# Reviewing a minibinder against a Paenibacillus DMP19 domain protein

This site asks a binder to cover exposed hydrophobic side chains while accommodating the acidic residues and backbone polar groups among them. The surface is mostly helical and belongs to the DNA mimic protein DMP19 C-terminal domain-containing protein from Paenibacillus.

Target sequence: MSNPKANINTWFPKESSTLSAEEIVDSVCSSIYEPENAAAREDVLKSPGFLREIMLLIDLDTELTMNGILGFLENSSGRYLLETIQALQHIGAAEDAEILEQIYQQLEITPAQRIKSPGLHEVSSFQDRYILNAEVLDGILRLSEALYLNTPDRNIFDNLVGYLSANRHLLDEELKKYSW

Starting minibinder, 76 residues: MKRERRFRIIKRDLRLLPRGFSYLDKLVKEFRELIENGENEEEIRVILKYIEQSAKNIAKLFKMFLELVFKVIRER

The predicted pose of the binder on its target:
Amino acid sequence: MSNPKANINTWFPKESSTLSAEEIVDSVCSSIYEPENAAAREDVLKSPGFLREIMLLIDLDTELTMNGILGFLENSSGRYLLETIQALQHIGAAEDAEILEQIYQQLEITPAQRIKSPGLHEVSSFQDRYILNAEVLDGILRLSEALYLNTPDRNIFDNLVGYLSANRHLLDEELKKYSW
Amino acid sequence: MKRERRFRIIKRDLRLLPRGFSYLDKLVKEFRELIENGENEEEIRVILKYIEQSAKNIAKLFKMFLELVFKVIRER
């Protein structure tokens, strides 16, 4: 085990300290789904920090776009639901954080379904899905219609870029830990 | 001001589109199994909602891509 920590040098077209915050987010978005980056992505997801928040918010956007709220909750992104809510709060996307918090509360209605953490086990059949109640499902779908993807006035990536810019030195220090 | 999807995000969506189809295919197989096993109305209603959501998202992506591509082409 020569390098147990993630190395992300290939994620950026040049040293990340020379990139704008927007360019950093764009570069992560372009990189994290490459198959060769799967191990580094997993290591970053386990390490609290700015890079994890960037990845969590990119994953939120990806899953909402591809599969909707149900896919976000069911796939590996759902493993980090609470951390995703916290990331939205940190960047000032308060409306979207509140919507996901309300969705989280709907998942608490059925304790047996709540024992299965989102994204922690393989879903191989309908009976493995933790949302098996149509009324809870309808509530979650209705709440999700108010998320930023469905409104012209909100863009969580504008919030994220502003947050990263305001914390630029700390971001740069963190990214150096991954650039060996 | 940042209302348009950027080209990189569209490229991400196209790259990841096979995951959306794979997810939908899985849901349809589960629906077929429920029907073949005589499962109850509630389970059928739930799986159909999953399928509807997945299919709507895929359709929305193609509509969005088509509109953006046509705008770019016409402006040239």
């Amino acid at each position: 085990m020569s390098n147990p920590k993630a190395n992300i040098n290939t994620w950026f077209p040049k040293e990340s300290s020379t990139l704008s915050a927007e360019e950093i987010v764009d570069s992560v978005c372009s990189s994290i789904y490459e198959p060769e980056n799967a191990a580094a992505r997993e290591d970053v997801l386990k390490s609290p920090g700015f890079l994890r928040e960037i990845m969590l918010l990119i994953d939120l956007d990806t899953e909402l776009t591809m599969n909707g709220i149900l896919g976000f909750l069911e796939n590996s992104s759902g493993r980090y639901l609470l951390e995703t809510i916290q990331a939205l709060q940190h960047i000032g996307a308060a409306e979207d954080a509140e919507i996901l918090e309300q969705i989280y509360q709907q998942l608490e209605i059925t304790p047996a379904q709540r024992i299965k953490s989102p994204g922690l086990h393989e879903v191989s059949s309908f009976q493995d899905r933790y949302i098996l109640n149509a009324e809870v499902l309808d509530g979650i779908l209705r709440l999700s219609e108010a998320l930023y993807l469905n409104t012209p006035d909100r863009n969580i990536f504008d919030n994220l870029v502003g947050y990263l810019s305001a914390n630029r030195h700390l971001l740069d220090e963190e990214l150096k830990k991954y650039s060996w | 001001m940042k209302r348009e999807r950027r080209f990189r995000i569209i490229k991400r969506d196209l790259r990841l589109l096979p995951r959306g189809f794979s997810y939908l295919d899985k849901l349809v197989k589960e629906f077929r199994e429920l029907i073949e096993n005589g499962e109850n109305e509630e389970e059928i209603r739930v799986i159909l909602k999953y399928i509807e959501q997945s299919a709507k998202n895929i359709a929305k992506l193609f509509k969005m891509f088509l509109e953006l591509v046509f705008k770019v082409i016409r402006e040239r």

The binder's first helix formed salt bridges to target Asp26, Glu34, Asp61 and Arg129, while its second lay against target Met66, Phe126, Leu137 and Leu141. The structures and binding effects described here, however plausible, were computed and not measured. Each mutant was compared with its parent, the best design at that point.

## Arg8Asn and Gln53His

In the first helix, Arg8 formed a salt bridge with target Asp26; in the second, Gln53 rested on target Leu141. The pair was predicted to improve binding, and the mutant became the parent. Asn8 stayed against target Asp26 and hydrogen-bonded to Ser30. His53 added packing against target Gly68 and Leu70 and a hydrogen bond to the Ile69 backbone. Either could explain the gain, as could a new salt bridge from binder Arg5 to target Asp61.

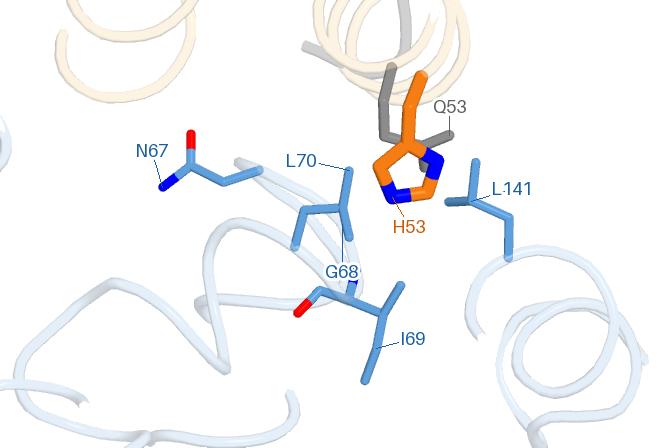
Gln53His, with the old side chain in gray, the new one in orange, and target Gly68, Ile69, Leu70 and Leu141 in blue. Here and below, any dashes link polar atoms that lie close in one sampled model; the text counts only contacts that most of the models share.

## Asp13Glu and Leu27Ile

Along the first helix, Asp13 lay against target Met66 and Leu27 grazed target Arg129. This mutant came out far behind in the prediction and was dropped. Ile27 remained marginal, but the longer Glu13 brought its carboxylate near target Asp61, which lost its salt bridge to binder Arg5. Charge repulsion probably contributed.

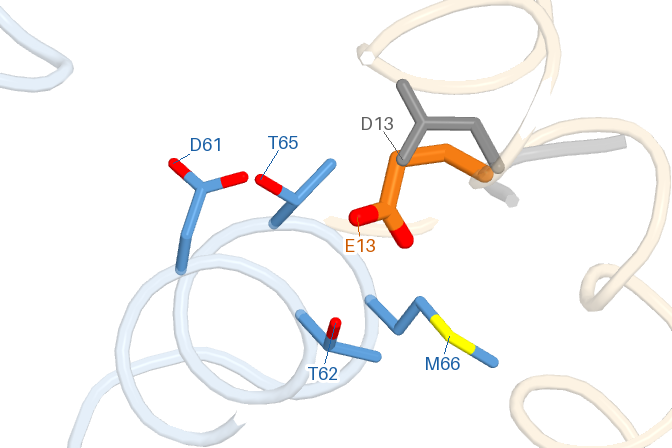
Asp13Glu beside target Asp61, Thr62, Thr65 and Met66.

## Asn8Asp and Leu16Lys

Asn8 touched target Asp26 and Ser30, while Leu16 covered target Tyr33 and Met66. The mutant was expected to be a weaker binder, so the parent stood. Asp8 had no stable contact, perhaps because target Asp26 repelled it. Lys16 kept target Tyr33 but exchanged Met66 for packing and a hydrogen bond at Thr62.

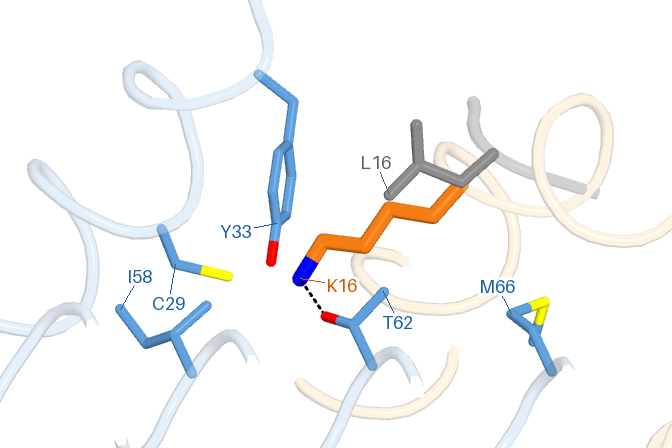
Leu16Lys with target Tyr33, Thr62 and Met66.

## Ile9Phe

Ile9, early in the first helix, sat against target Cys29 and Phe157. Phenylalanine was predicted to be helpful and was carried forward. It kept both contacts and also reached target Ile58 and Asp61, suggesting that the ring filled this largely hydrophobic patch more completely. Binder Asn8 also gained a hydrogen bond to the backbone of target Asp26.

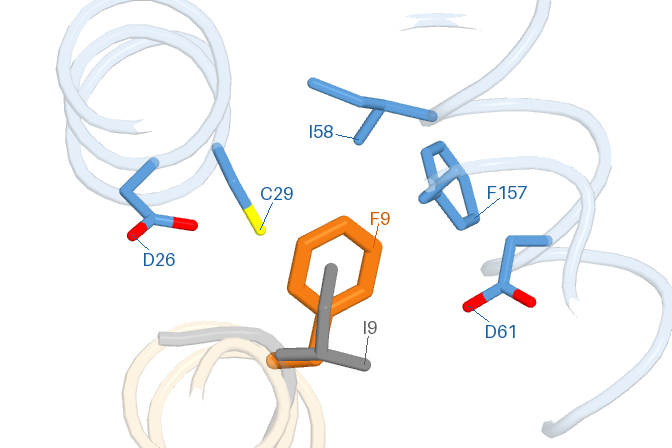
Ile9Phe among target Cys29, Ile58, Asp61 and Phe157.

## Glu30Arg

Glu30, late in the first helix, touched target Ser125 and paired with Arg129. Reversing its charge left predicted binding about the same, and the parent was retained. Arg30 only brushed target Gln127. New packing elsewhere, including binder Val46 on target Leu137, may have offset the lost salt bridge.

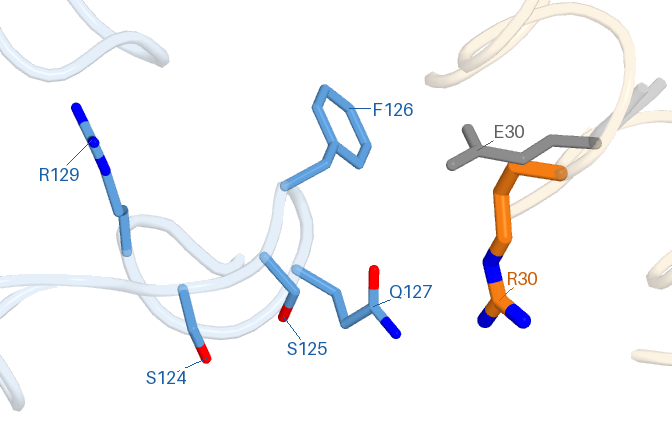
Glu30Arg near target Ser125, Gln127 and Arg129.

## Arg5His and Glu43Tyr

Arg5, in the N-terminal loop, had no persistent contact in this parent, and second-helix Glu43 leaned on target Phe126. The mutant was inferior by the score and was set aside. His5 found no partner and Tyr43 kept the same one, so the local contacts explained little. Binder Asn8, however, lost its hydrogen bonds to the target.

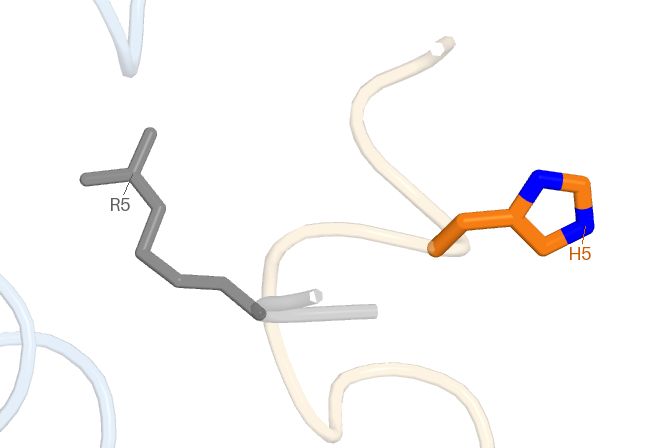
Arg5His, with the old binder laid onto the new pose and no target residue near enough to draw.

## Arg12Asp

Arg12 lay against target Cys29 and Tyr33, formed a salt bridge with Asp61, and hydrogen-bonded to Thr62 and the Ile58 backbone. The mutation was predicted to impair binding and was not kept. Asp12 merely skimmed target Ser30. A short acid presumably lacked both the reach and the charge to sustain arginine's network.

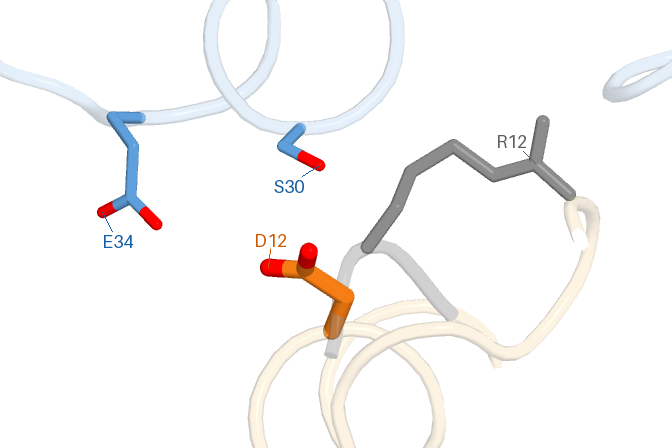
Arg12Asp near target Ser30 and Glu34, with the old binder overlaid on the new pose.

## Lys2Arg

Lys2, near the binder's N-terminus, made no lasting contact with the target. Arginine was predicted to be harmless but offered no clear gain, so lysine stayed. Arg2 reached target Pro152, a contact probably too peripheral to matter.

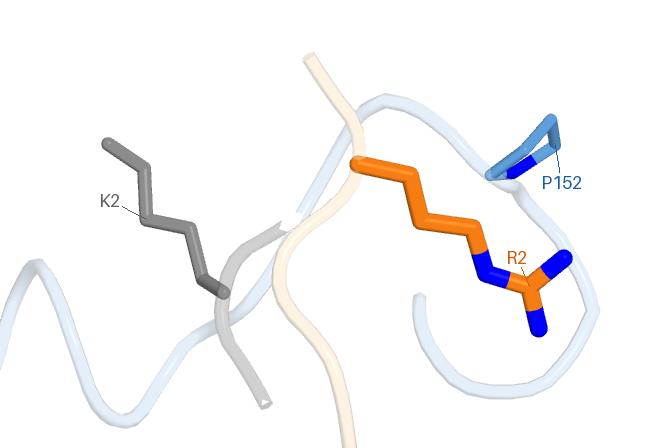
Lys2Arg and target Pro152, with the old binder superimposed on the new pose.

## Leu27Phe and Asn57Asp

Leu27 lightly touched target Arg129, and second-helix Asn57 skirted the target stretch from Leu64 to Gly68. Expected to be a much weaker binder, this mutant was discarded. Phe27 packed against target Arg129 and Asp57 hydrogen-bonded to the Gly68 backbone, but binder His53 lost its packing on that glycine. Partly burying a carboxylate may have been costly, although the two mutations were not tested apart.

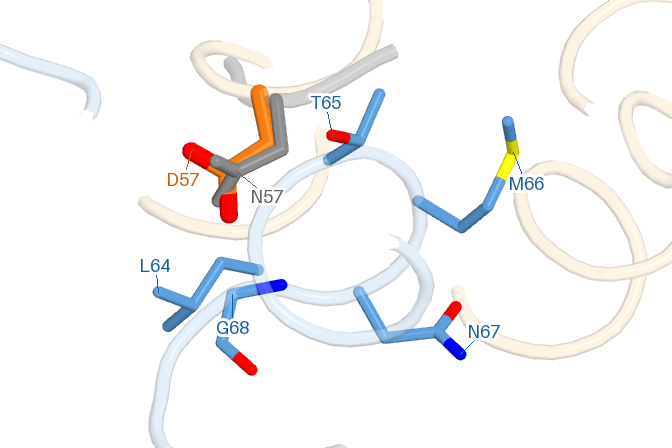
Asn57Asp alongside target Leu64 through Gly68.

## Leu17Asn and Ile47Trp

First-helix Leu17 just reached target Met66, and second-helix Ile47 rested on target Phe126. The prediction put this mutant far behind, leaving the parent in place. Asn17 only grazed target Tyr33, Trp47 held no steady contact, and the binder shifted, with Asn8 losing its partners. The bulky indole may not have fitted, or losing a leucine may have disturbed the binder's own packing.

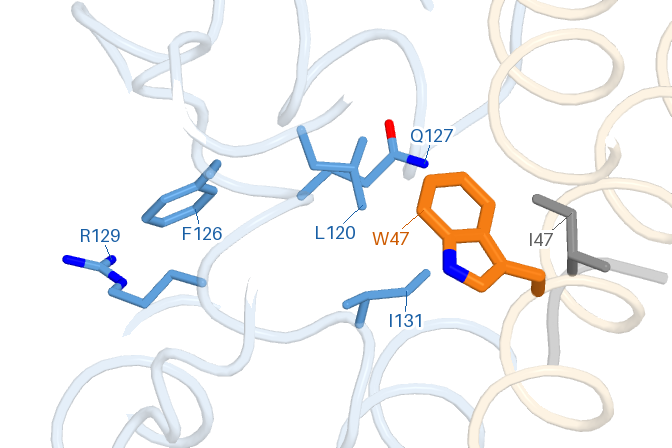
Ile47Trp with target Phe126, Arg129 and Ile131.

## Phe9Met and Lys49Tyr

Phe9 covered target Cys29, Ile58, Asp61 and Phe157, while second-helix Lys49 touched target Leu137 and paired with Asp138. Together the mutations were predicted to be harmful, and neither was kept. Met9 lost target Ile58 and Asp61, retreating to the contacts isoleucine had made, a plausible cause. Tyr49 added target Ala134 and replaced the salt bridge with a hydrogen bond.

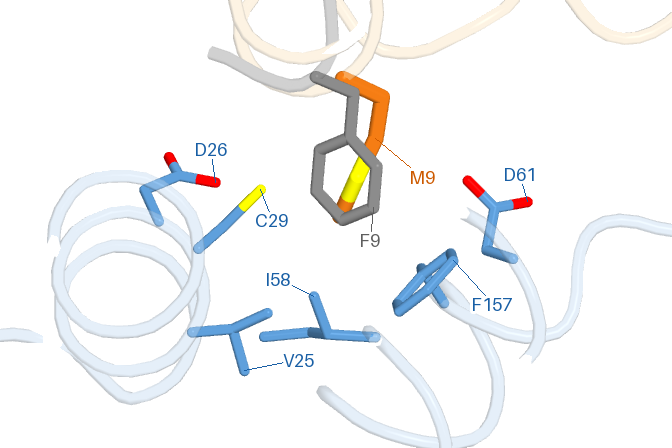
Phe9Met among target Cys29, Ile58, Asp61 and Phe157.

## Arg5Phe and Glu43Pro

Arg5 lacked a regular partner, and Glu43 lay on target Phe126. By the score the mutant was inferior, and it was dropped. Phe5 gained packing against target Asp26 and Phe157, but Pro43 scarcely reached target Phe126. Proline lacks the backbone NH used in helical hydrogen bonding, so it may have unsettled the second helix.

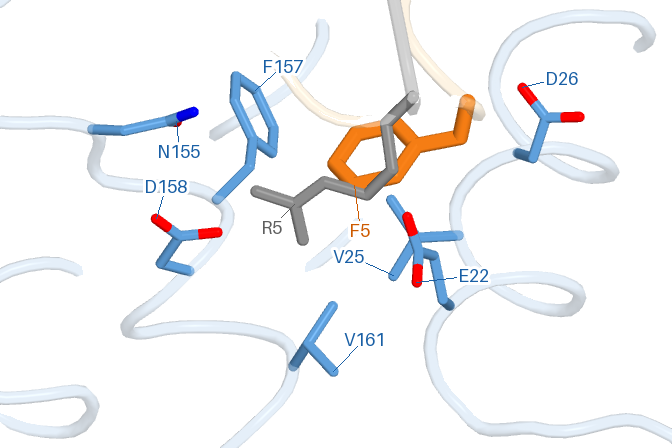
Arg5Phe near target Glu22, Asp26 and Phe157.

## Ile47Val

This mutation removed one carbon from Ile47, which contacted target Phe126. The mutant came out roughly level in the prediction, and isoleucine was retained. Val47 still met the same ring, suggesting that the extra carbon contributed little.

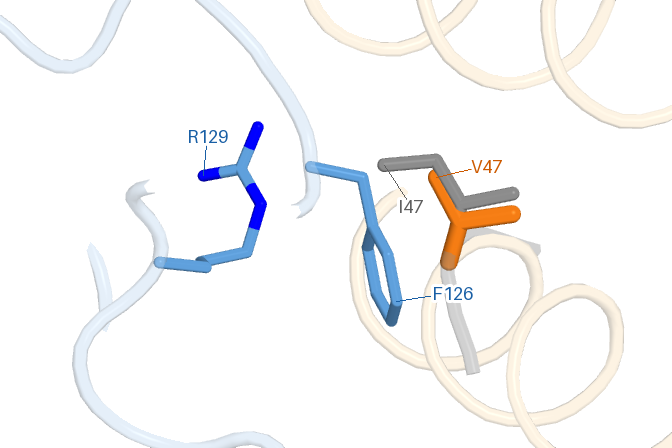
Ile47Val beside target Phe126 and Arg129.

## Lys26Met and Val46Tyr

Lys26 packed against target Val123 and hydrogen-bonded to its backbone, while Val46 touched target Phe126 and Ala134. These mutations were predicted to impair binding and were not adopted. Met26 made only glancing contact with target Arg129. Tyr46 spread over target Tyr130, Leu132, Asn133 and Ala134 but left Phe126, and binder Tyr50 lost a hydrogen bond to the backbone of target Ile131. The new contacts apparently did not repay the losses.

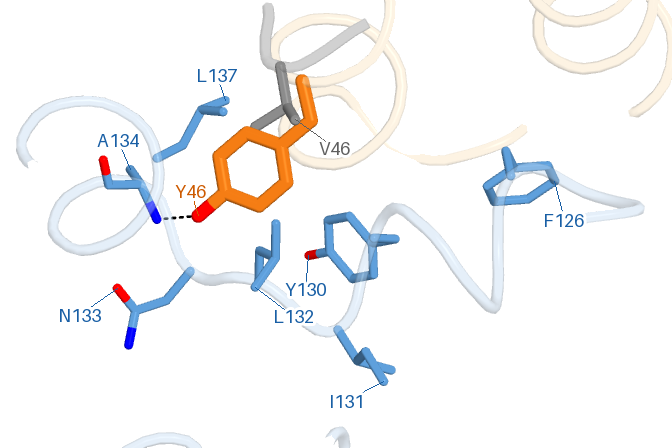
Val46Tyr with target Phe126, Tyr130, Leu132, Asn133 and Ala134.

## Arg5Gly

Arg5, without a settled contact in the parent, had its side chain removed. The result was expected to be a weaker binder, so arginine stayed. Gly5 also lacked a partner, leaving no direct explanation. Glycine may have loosened the loop, and nearby binder Asn8 lost its hydrogen bond to the backbone of target Asp26.

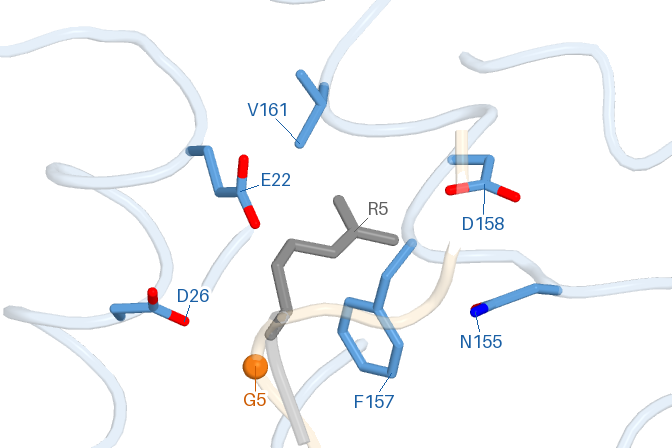
Arg5Gly near target Glu22, Asp26, Phe157 and Asp158.

## Lys49Ile and Ile58Leu

In the second helix, Lys49 touched target Leu137 and formed a salt bridge with Asp138, while Ile58 brushed target Met66. The mutant came out ahead in the prediction and became the parent. Ile49 gave up the salt bridge and packed against target Ala134 and Leu137; Leu58 remained marginal. A compact hydrophobic side chain may suit that nonpolar pair better than lysine, though neither mutation was tested alone.

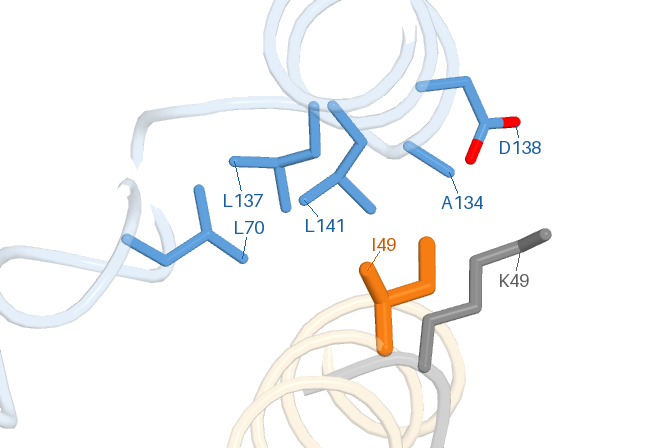
Lys49Ile facing target Ala134, Leu137 and Asp138.

## Asn57Thr

In this parent, Asn57 rested against target Asn67. Threonine was superior by the score and was kept. It extended the packing to target Met66 and Gly68, suggesting that a small, neutral, branched side chain fitted this turn more closely.

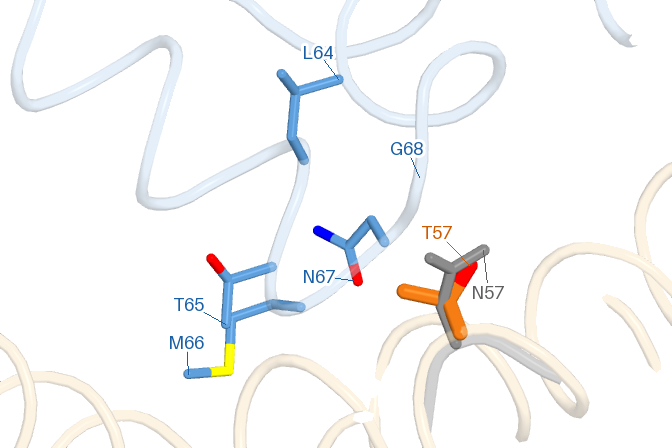
Asn57Thr against target Met66, Asn67 and Gly68.

## Arg8Asn, Ile9Phe, Lys49Ile, Gln53His, Asn57Thr and Ile58Leu together

The best design carried these six mutations. It was expected to be a much stronger binder than the starting design, and its interface was predicted with confidence.

Final sequence: MKRERRFNFIKRDLRLLPRGFSYLDKLVKEFRELIENGENEEEIRVILIYIEHSAKTLAKLFKMFLELVFKVIRER

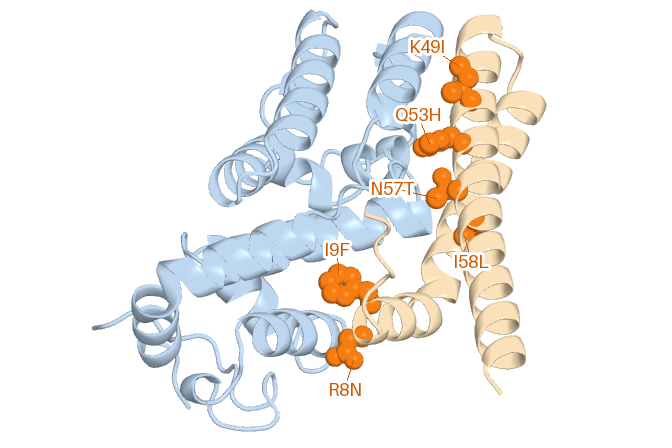
The final complex, with the target in pale blue, the binder in pale orange, and side chains that differ from the start as orange spheres.

On the binder's first helix, the predictions favored an aromatic ring at position 9, against target Cys29, Ile58 and Phe157, and arginine at 12, paired with target Asp61. Neutral Asn8 appeared to suit target Asp26 and Ser30. Its hydrogen bonds were disturbed in many mutants predicted to be weaker, though that may have been a symptom rather than a cause.

On the second helix, the favored design placed histidine at 53 by the backbone of target Ile69, threonine at 57 against target Met66 to Gly68, and aliphatic residues at 46, 47 and 49. Binder Tyr23, Tyr50 and Leu61 also carried contacts but were never varied.

The predictions argued against aspartate at 12 and glycine at 5. With less certainty, because the mutations came in pairs, they also disfavored acids at 8 and 57, a longer acid at 13, large aromatics at 46 and 47, and proline at 43.